Side-chain swaps in a nanobody designed against ThiS

The target, thiamine biosynthesis protein ThiS from Flammeovirga: MNITVNNKSVSLPSAYSIAQLLEHMNISVARGTVAVAINDEIISKDLWEKHAITENDHVTIVAPAQGG

The starting binder, a nanobody: EVQLVESGGGLVEAGGSLRLSCVASGLTISSYNLAWFRQVPGQEREFVSHISESGRHTLYADSVKGRFTISRDNAKNAMYLQMNELKPDDTAVYYCAAWNPYYIWSGGGEGGGFWGQGTQVTVSS

Folding the sequences together gives this model.
């Protein structure tokens, strides 16, 4: 499966949910400082475990660094 | 020293407008992704809006679409949030954030981003 994440090409081994993608990329979601858009539409955190990423999706991850 | 300083918060009646500013010093924002988050006491920070380093892509939380507009002015080293049709539910501390667009690919290096200290917005009914 081929997608983009922040304008960079990514190949996934299988169908991932948003939550699985974030775990795969080792992105911490515990502090509420992460937002995800699929094709420029923000997907609520409550939906991340069930929202399937599909072929050629454009994923934007907003994840400001947490500092030190 | 890098600082992000928010301003423009205050008390406003429902239906009113405010314009927040985030002015950076110690860094040049033209190379950074920018965002606004907000926080109500006892809750996690909530995403509000994002503008990419190029300025070509913007994102908005559903709760603010059509009412808020994010912008950047690289010449003034500043980001703005125009907030119209304000509602009591918009009451929060608003934070600006700036981070390197390549941060998520670099193995999570420290100090890749910065946060302001926040400005209070209070919307009365």
């Amino acid at each position: 499966m081929n997608i983009t994440v922040n304008n960079k090409s990514v190949s996934l081994p299988s169908a991932y949910s948003i939550a699985q993608l974030l775990e795969h990329m080792n992105i911490s979601v515990a502090r509420g400082t992460v937002a995800v858009a699929i094709n420029d539409e923000i997907i609520s955190k409550d939906l991340w475990e069930k929202h399937a990423i599909t072929e050629n999706d454009h994923v934007t991850i907003v994840a400001p660094a947490q500092g030190g | 020293e890098v600082q992000l300083v928010e301003s423009g918060g205050g008390l406003v009646e429902a239906g009113g407008s405010l314009r927040l500013s985030c002015v950076a010093s110690g860094l040049t924002i033209s190379s950074y992704n920018l965002a606004w988050f907000r926080q109500v006491p006892g809750q996690e920070r909530e995403f509000v809006s994002h503008i990419s380093e190029s300025g070509r892509h913007t994102l908005y939380a559903d709760s603010v679409k059509g009412r808020f507009t994010i912008s950047r002015d690289n010449a003034k080293n500043a980001m703005y949030l125009q907030m119209n049709e304000l509602k009591p539910d918009d009451t929060a501390v608003y934070y600006c954030a700036a981070w390197n667009p390549y941060y998520i690919w670099s193995g999570g290096g420290e100090g890749g981003g910065f946060w302001g200290q926040g400005t209070q917005v209070t919307v009365s009914s």

The site centers on a largely nonpolar stretch of the target, Val62, Ala63, Pro64 and Ala65. The binder meets it with framework residues Phe37, Phe47 and Trp115 and with two of its variable loops, CDR2 and CDR3. CDR2 also reaches target Ala37, Asp40 and Thr60, while CDR3 extends to a patch that includes target Val5, Lys8, Val10, Met25 and Ile27.

Every structure and outcome here is a computed prediction, and none comes from an experiment. Residues are numbered sequentially along each chain, not by an antibody scheme. Each mutant is made from and compared with the reference, the best design so far.

1. What does Ala35Lys, in the binder's CDR1, do to the starting design? Result: The swap is computed to be strongly unfavorable. Ala35 only grazes target Val62, and the mutant cannot be placed reliably on the target, so its contacts are unknown. A long, charged side chain probably fits poorly beside this nonpolar surface.

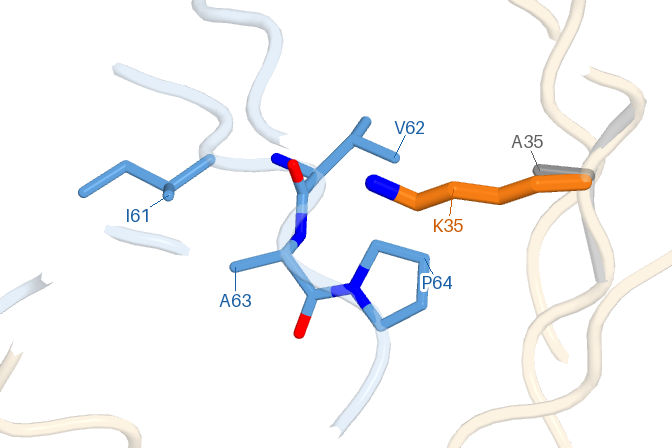
Ala35Lys laid onto the earlier pose near target Ile61 to Pro64, with the old side chain in gray, the new one in orange and target residues in blue. The close-ups each come from a single predicted structure, whose polar contacts are dashed; the text follows the consensus of the predictions, so the two can differ.

2. How does Leu59Tyr in CDR2 fare? Result: This mutant is less likely to bind, by the model. Leu59 rests against target Ala37, Asp40 and Thr60. Tyrosine keeps those partners, adds target Ile42 and forms a hydrogen bond with target Thr60. The contacts do not explain the setback, and they show that an added hydrogen bond need not improve a design.

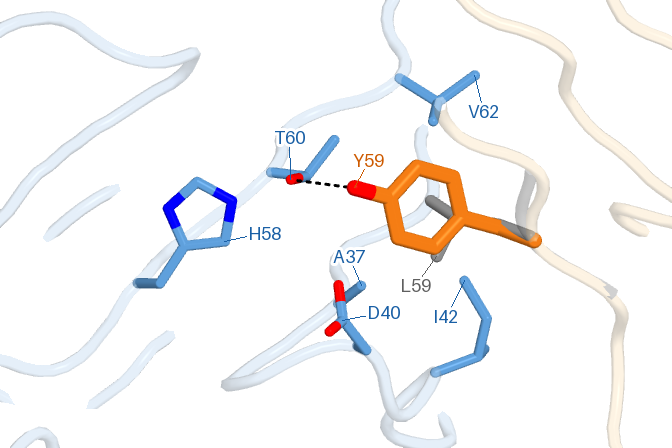
Leu59Tyr with target Ala37, Asp40, Ile42 and Thr60.

3. What follows from His50Phe, also in CDR2? Result: The swap is computed to be favorable, and this mutant becomes the reference. Both rings lie against target Val62, while elsewhere binder Trp99 loses its contact with target Ala63. Since the partner at position 50 is unchanged, the gain plausibly comes from chemistry: phenylalanine offers the valine a flat face without histidine's polar nitrogens, which are costly to bury.

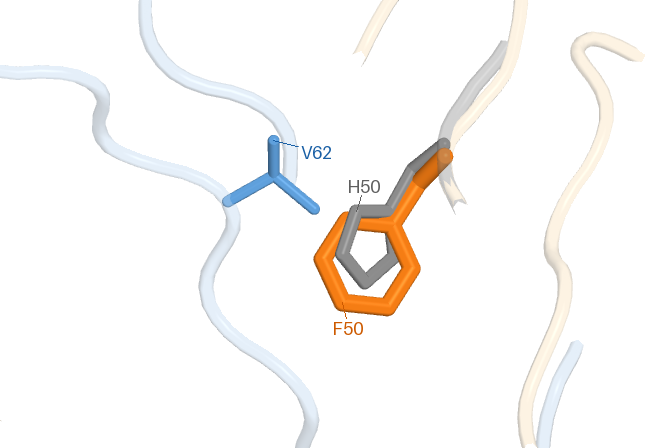
His50Phe beside target Val62.

4. With Phe50 in place, what is the effect of Trp105Ile in CDR3? Result: By the model, the mutant is less likely to bind. Trp105 spans target Val5, Lys8, Val10 and Met25, whereas isoleucine reaches target Val5, Asn6 and Lys8. Binder Ile104 also trades target Asn6 for Ile61, and binder Glu110 meets target Ser28. These shifts apparently cannot replace the broad ring's cover of target Val10 and Met25.

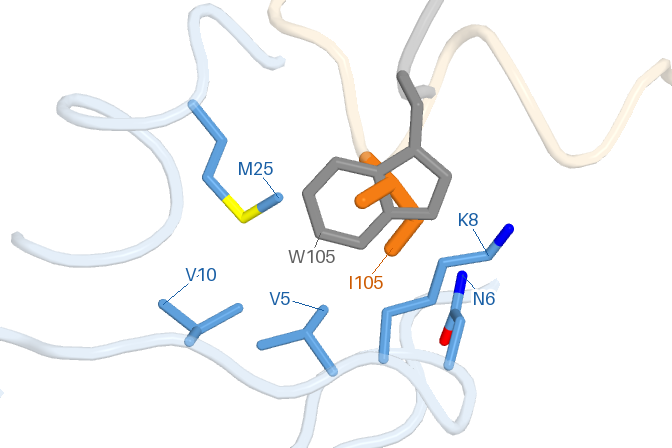
Trp105Ile with target Val5, Asn6, Lys8, Val10 and Met25.

5. How does the design respond to Trp99Asp in CDR3? Result: The swap is computed to be unfavorable. Trp99 lies on target Val62 and Pro64. Aspartate keeps the proline and touches target Ala63, hydrogen bonding to its backbone, but leaves the valine. Placing a charge where a ring covered nonpolar surface likely costs more than the new bond returns.

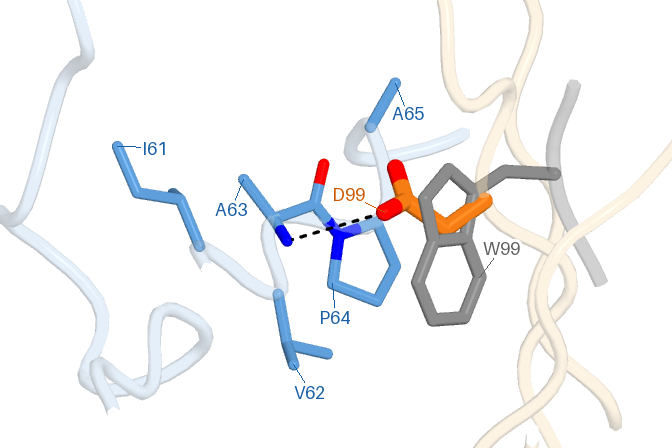
Trp99Asp along target Ile61 to Ala65.

6. What happens with Gly113Arg, late in CDR3? Result: The model makes this mutant less likely to bind. Gly113 only brushes target Ala65, and arginine makes fuller contact with it. An alanine offers no partner for the charge, however, and the loop may also depend on glycine's small size or backbone freedom.

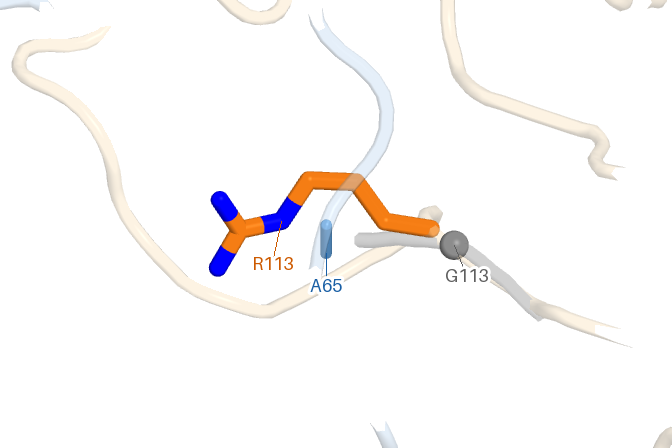
Gly113Arg beside target Ala65.

7. What does Trp105Pro do in CDR3? Result: It is computed to be unfavorable. The tryptophan's contacts with target Val5, Lys8, Val10 and Met25 all disappear, and proline sits against target Ile27 instead. Proline is probably too small to cover the original patch, and its constrained backbone may redirect the loop.

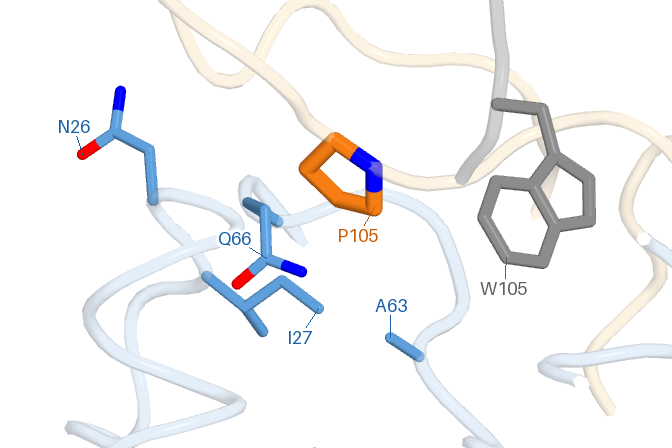
Trp105Pro, with the earlier binder laid onto the new pose, near target Asn26, Ile27, Ala63 and Gln66.

8. How does Phe50Leu in CDR2 compare with the reference? Result: The mutant is far less likely to bind, by the model. Leucine still touches target Val62, as phenylalanine does, but a contact in the reference between binder Arg45 and target Thr33 is lost. That hardly accounts for so large a drop. Both side chains are nonpolar, which suggests that the ring's shape or reach matters.

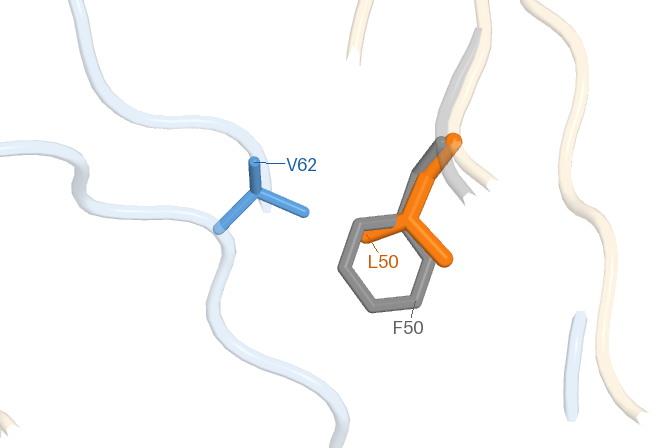
Phe50Leu beside target Val62.

9. What comes of Gly113Val in CDR3? Result: This swap is computed to be strongly unfavorable. Where glycine skims target Ala65, valine presses on both target Pro64 and Ala65. Meanwhile binder Ala97 loses the proline, and binder Trp115 loses its hydrogen bond to the target Ala65 backbone. The branched side chain seems to act as a wedge, making its own contacts at its neighbors' expense.

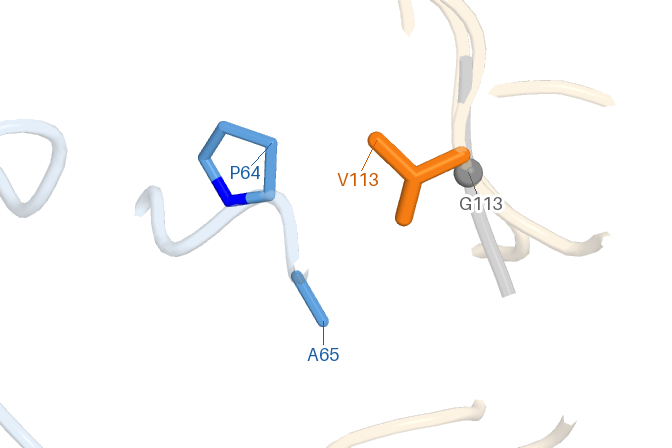
Gly113Val with target Pro64 and Ala65.

10. Where does Phe50Ile in CDR2 leave the design? Result: By the model, it is much less likely to bind. Phe50 rests on target Val62, but no dependable arrangement of the complex emerges for the mutant, so there are no new contacts to compare. Isoleucine branches close to the backbone and may be a poor substitute for a flat ring.

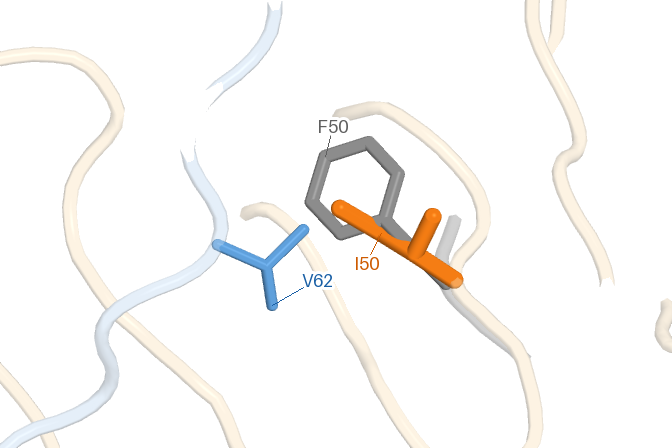
Phe50Ile with target Val62.

11. What is the effect of Gly112Val in CDR3? Result: The swap is computed to be roughly neutral and is not carried forward. Gly112 has no lasting contact with the target, and valine only grazes target Ala65. Unlike its neighbor at 113, this position appears to have room for a branched side chain, though little to gain from one.

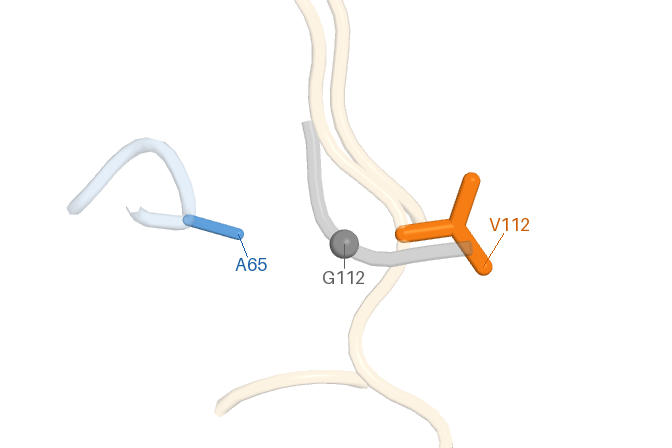
Gly112Val near target Ala65.

12. How does Trp99His in CDR3 fare? Result: The mutant is less likely to bind, by the model. Histidine keeps the tryptophan's contact with target Pro64 but not with Val62. Among other shifts, binder Phe50 gains target Thr60 and binder Arg45 loses target Thr33. Aspartate also gives up the valine, so tryptophan's value probably lies in bridging valine and proline.

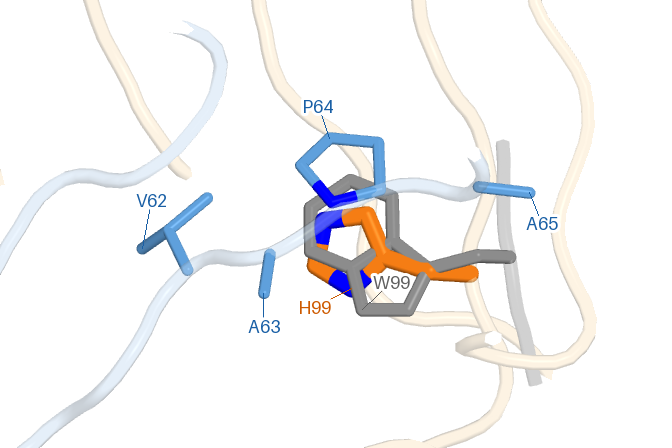
Trp99His along target Val62 to Ala65.

13. What does Tyr102Phe in CDR3 change? Result: By the model, the mutant is about as likely to bind as the reference, which stays as it is. Tyr102 leans on target Lys8, while phenylalanine, lacking the hydroxyl, holds no consistent contact. The lysine contact therefore seems to contribute little.

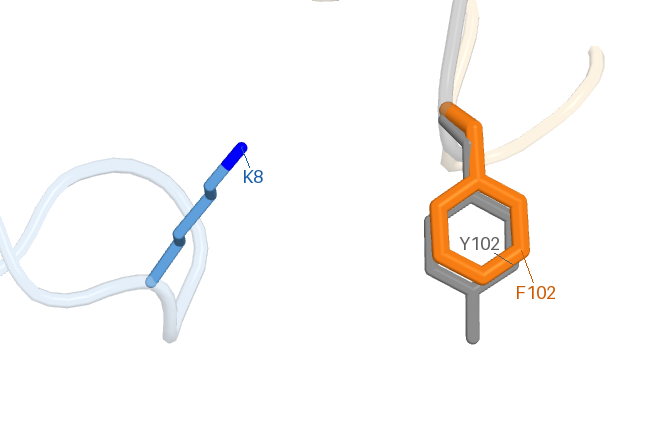
Tyr102Phe near target Lys8.

14. How does the design take Phe50Arg in CDR2? Result: The swap is computed to be unfavorable. Arginine touches target Val62 as phenylalanine does, but brings a charge to a nonpolar partner. The penalty is smaller than for leucine or isoleucine, perhaps because arginine's length and flat end partly imitate a ring. Hydrophobicity alone does not explain this position.

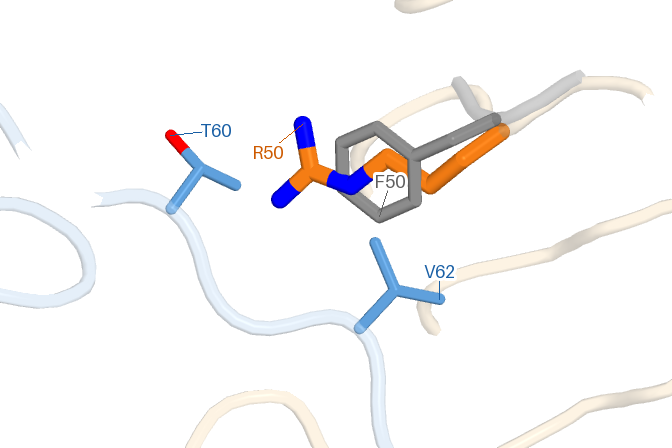
Phe50Arg with target Thr60 and Val62.

15. What follows from Tyr102Leu in CDR3? Result: The computed effect is close to neutral, and the reference keeps its tyrosine. Leucine gives up the contact with target Lys8 and finds no stable replacement. Together with the phenylalanine mutant, this suggests that neither the hydroxyl nor the ring is needed here.

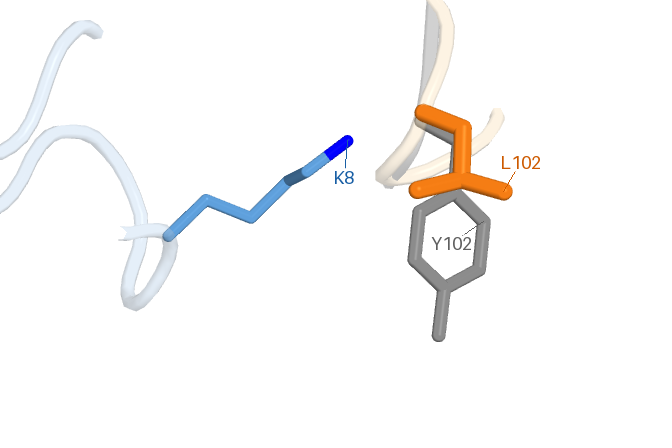
Tyr102Leu near target Lys8.

16. What happens with Ala97Met, at the base of CDR3? Result: The model makes this mutant far less likely to bind. Both side chains touch target Pro64, but with methionine the hydrogen bond from binder Trp115 to the target Ala65 backbone is lost, as it is with Gly113Val. The extra bulk probably pushes this stretch of the target out of a close fit.

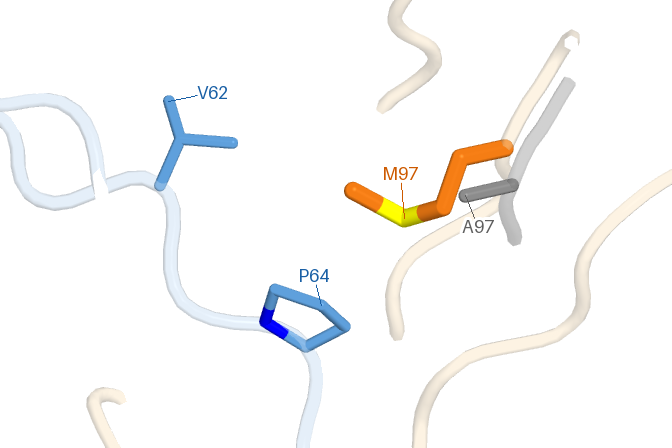
Ala97Met with target Val62 and Pro64.

17. How does Tyr103Leu in CDR3 compare with the reference? Result: The swap is computed to be favorable, and the mutant, which also carries Phe50, becomes the reference. Tyr103 rests on target Ala65, whereas leucine only brushes target Ala63 and Ala65. Lighter contact does not itself explain the gain. A smaller, nonpolar side chain may let the loop settle more easily.

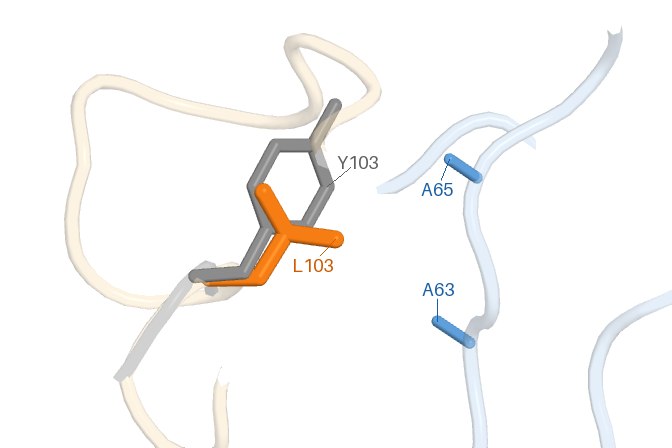
Tyr103Leu with target Ala63 and Ala65.

18. With Leu103 in place, what does Trp105Ile do in CDR3? Result: The mutant is far less likely to bind, by the model. Trp105 covers target Val5, Lys8, Val10 and Met25, and isoleucine now keeps no regular contact with the target, although binder Phe50 gains target Thr60. The same swap costs less alongside Tyr103, which suggests that its effect depends on the rest of the loop.

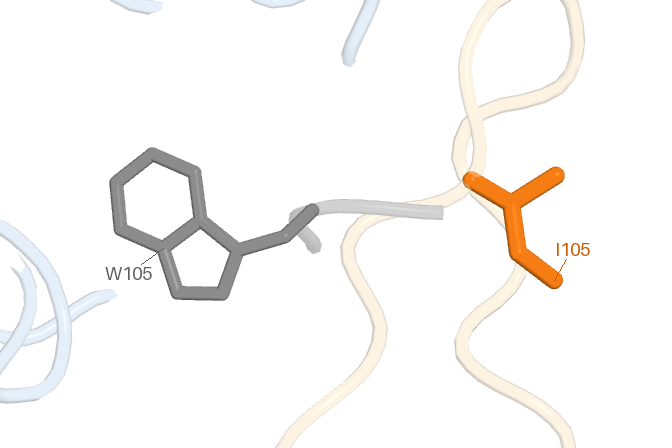
Trp105Ile, with the earlier binder laid onto the new pose and no target residue drawn.

The best design overall is His50Phe/Tyr103Leu. By the model, it is more likely to bind than the starting nanobody, and its interface is predicted with moderate confidence.

Its sequence: EVQLVESGGGLVEAGGSLRLSCVASGLTISSYNLAWFRQVPGQEREFVSFISESGRHTLYADSVKGRFTISRDNAKNAMYLQMNELKPDDTAVYYCAAWNPYLIWSGGGEGGGFWGQGTQVTVSS

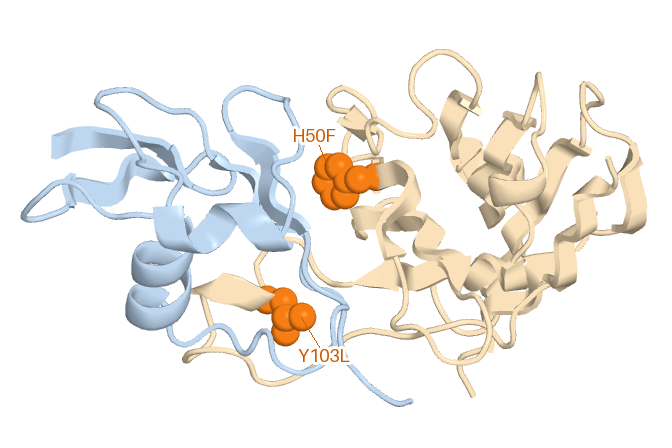
The whole final complex, with the target in pale blue, the binder in pale orange and the His50Phe/Tyr103Leu side chains as orange spheres.

Against this target, the predictions favor broad aromatic cover of nonpolar surface. Binder Phe50 on target Val62, binder Trp99 across target Val62 and Pro64, and binder Trp105 over target Val5, Lys8, Val10 and Met25 each outperform every alternative tried. Binder Phe37, Phe47, Ile104 and Trp115 also carry the modelled interface, and binder His57 forms a hydrogen bond with target Asp40, though no swap tests these residues.

Elsewhere in the binder, the predictions favor smaller side chains: leucine over tyrosine at 59 and 103, alanine at 97 and glycine at 113. The last two appear to leave room for binder Trp115 to bond with the target Ala65 backbone. Binder positions 102 and 112 tolerate the swaps tried, without benefit. The changes to avoid, by the model, are charges beside the target's Val62 to Ala65 stretch, added bulk near target Pro64, and loss of the aromatic rings at binder positions 50, 99 and 105.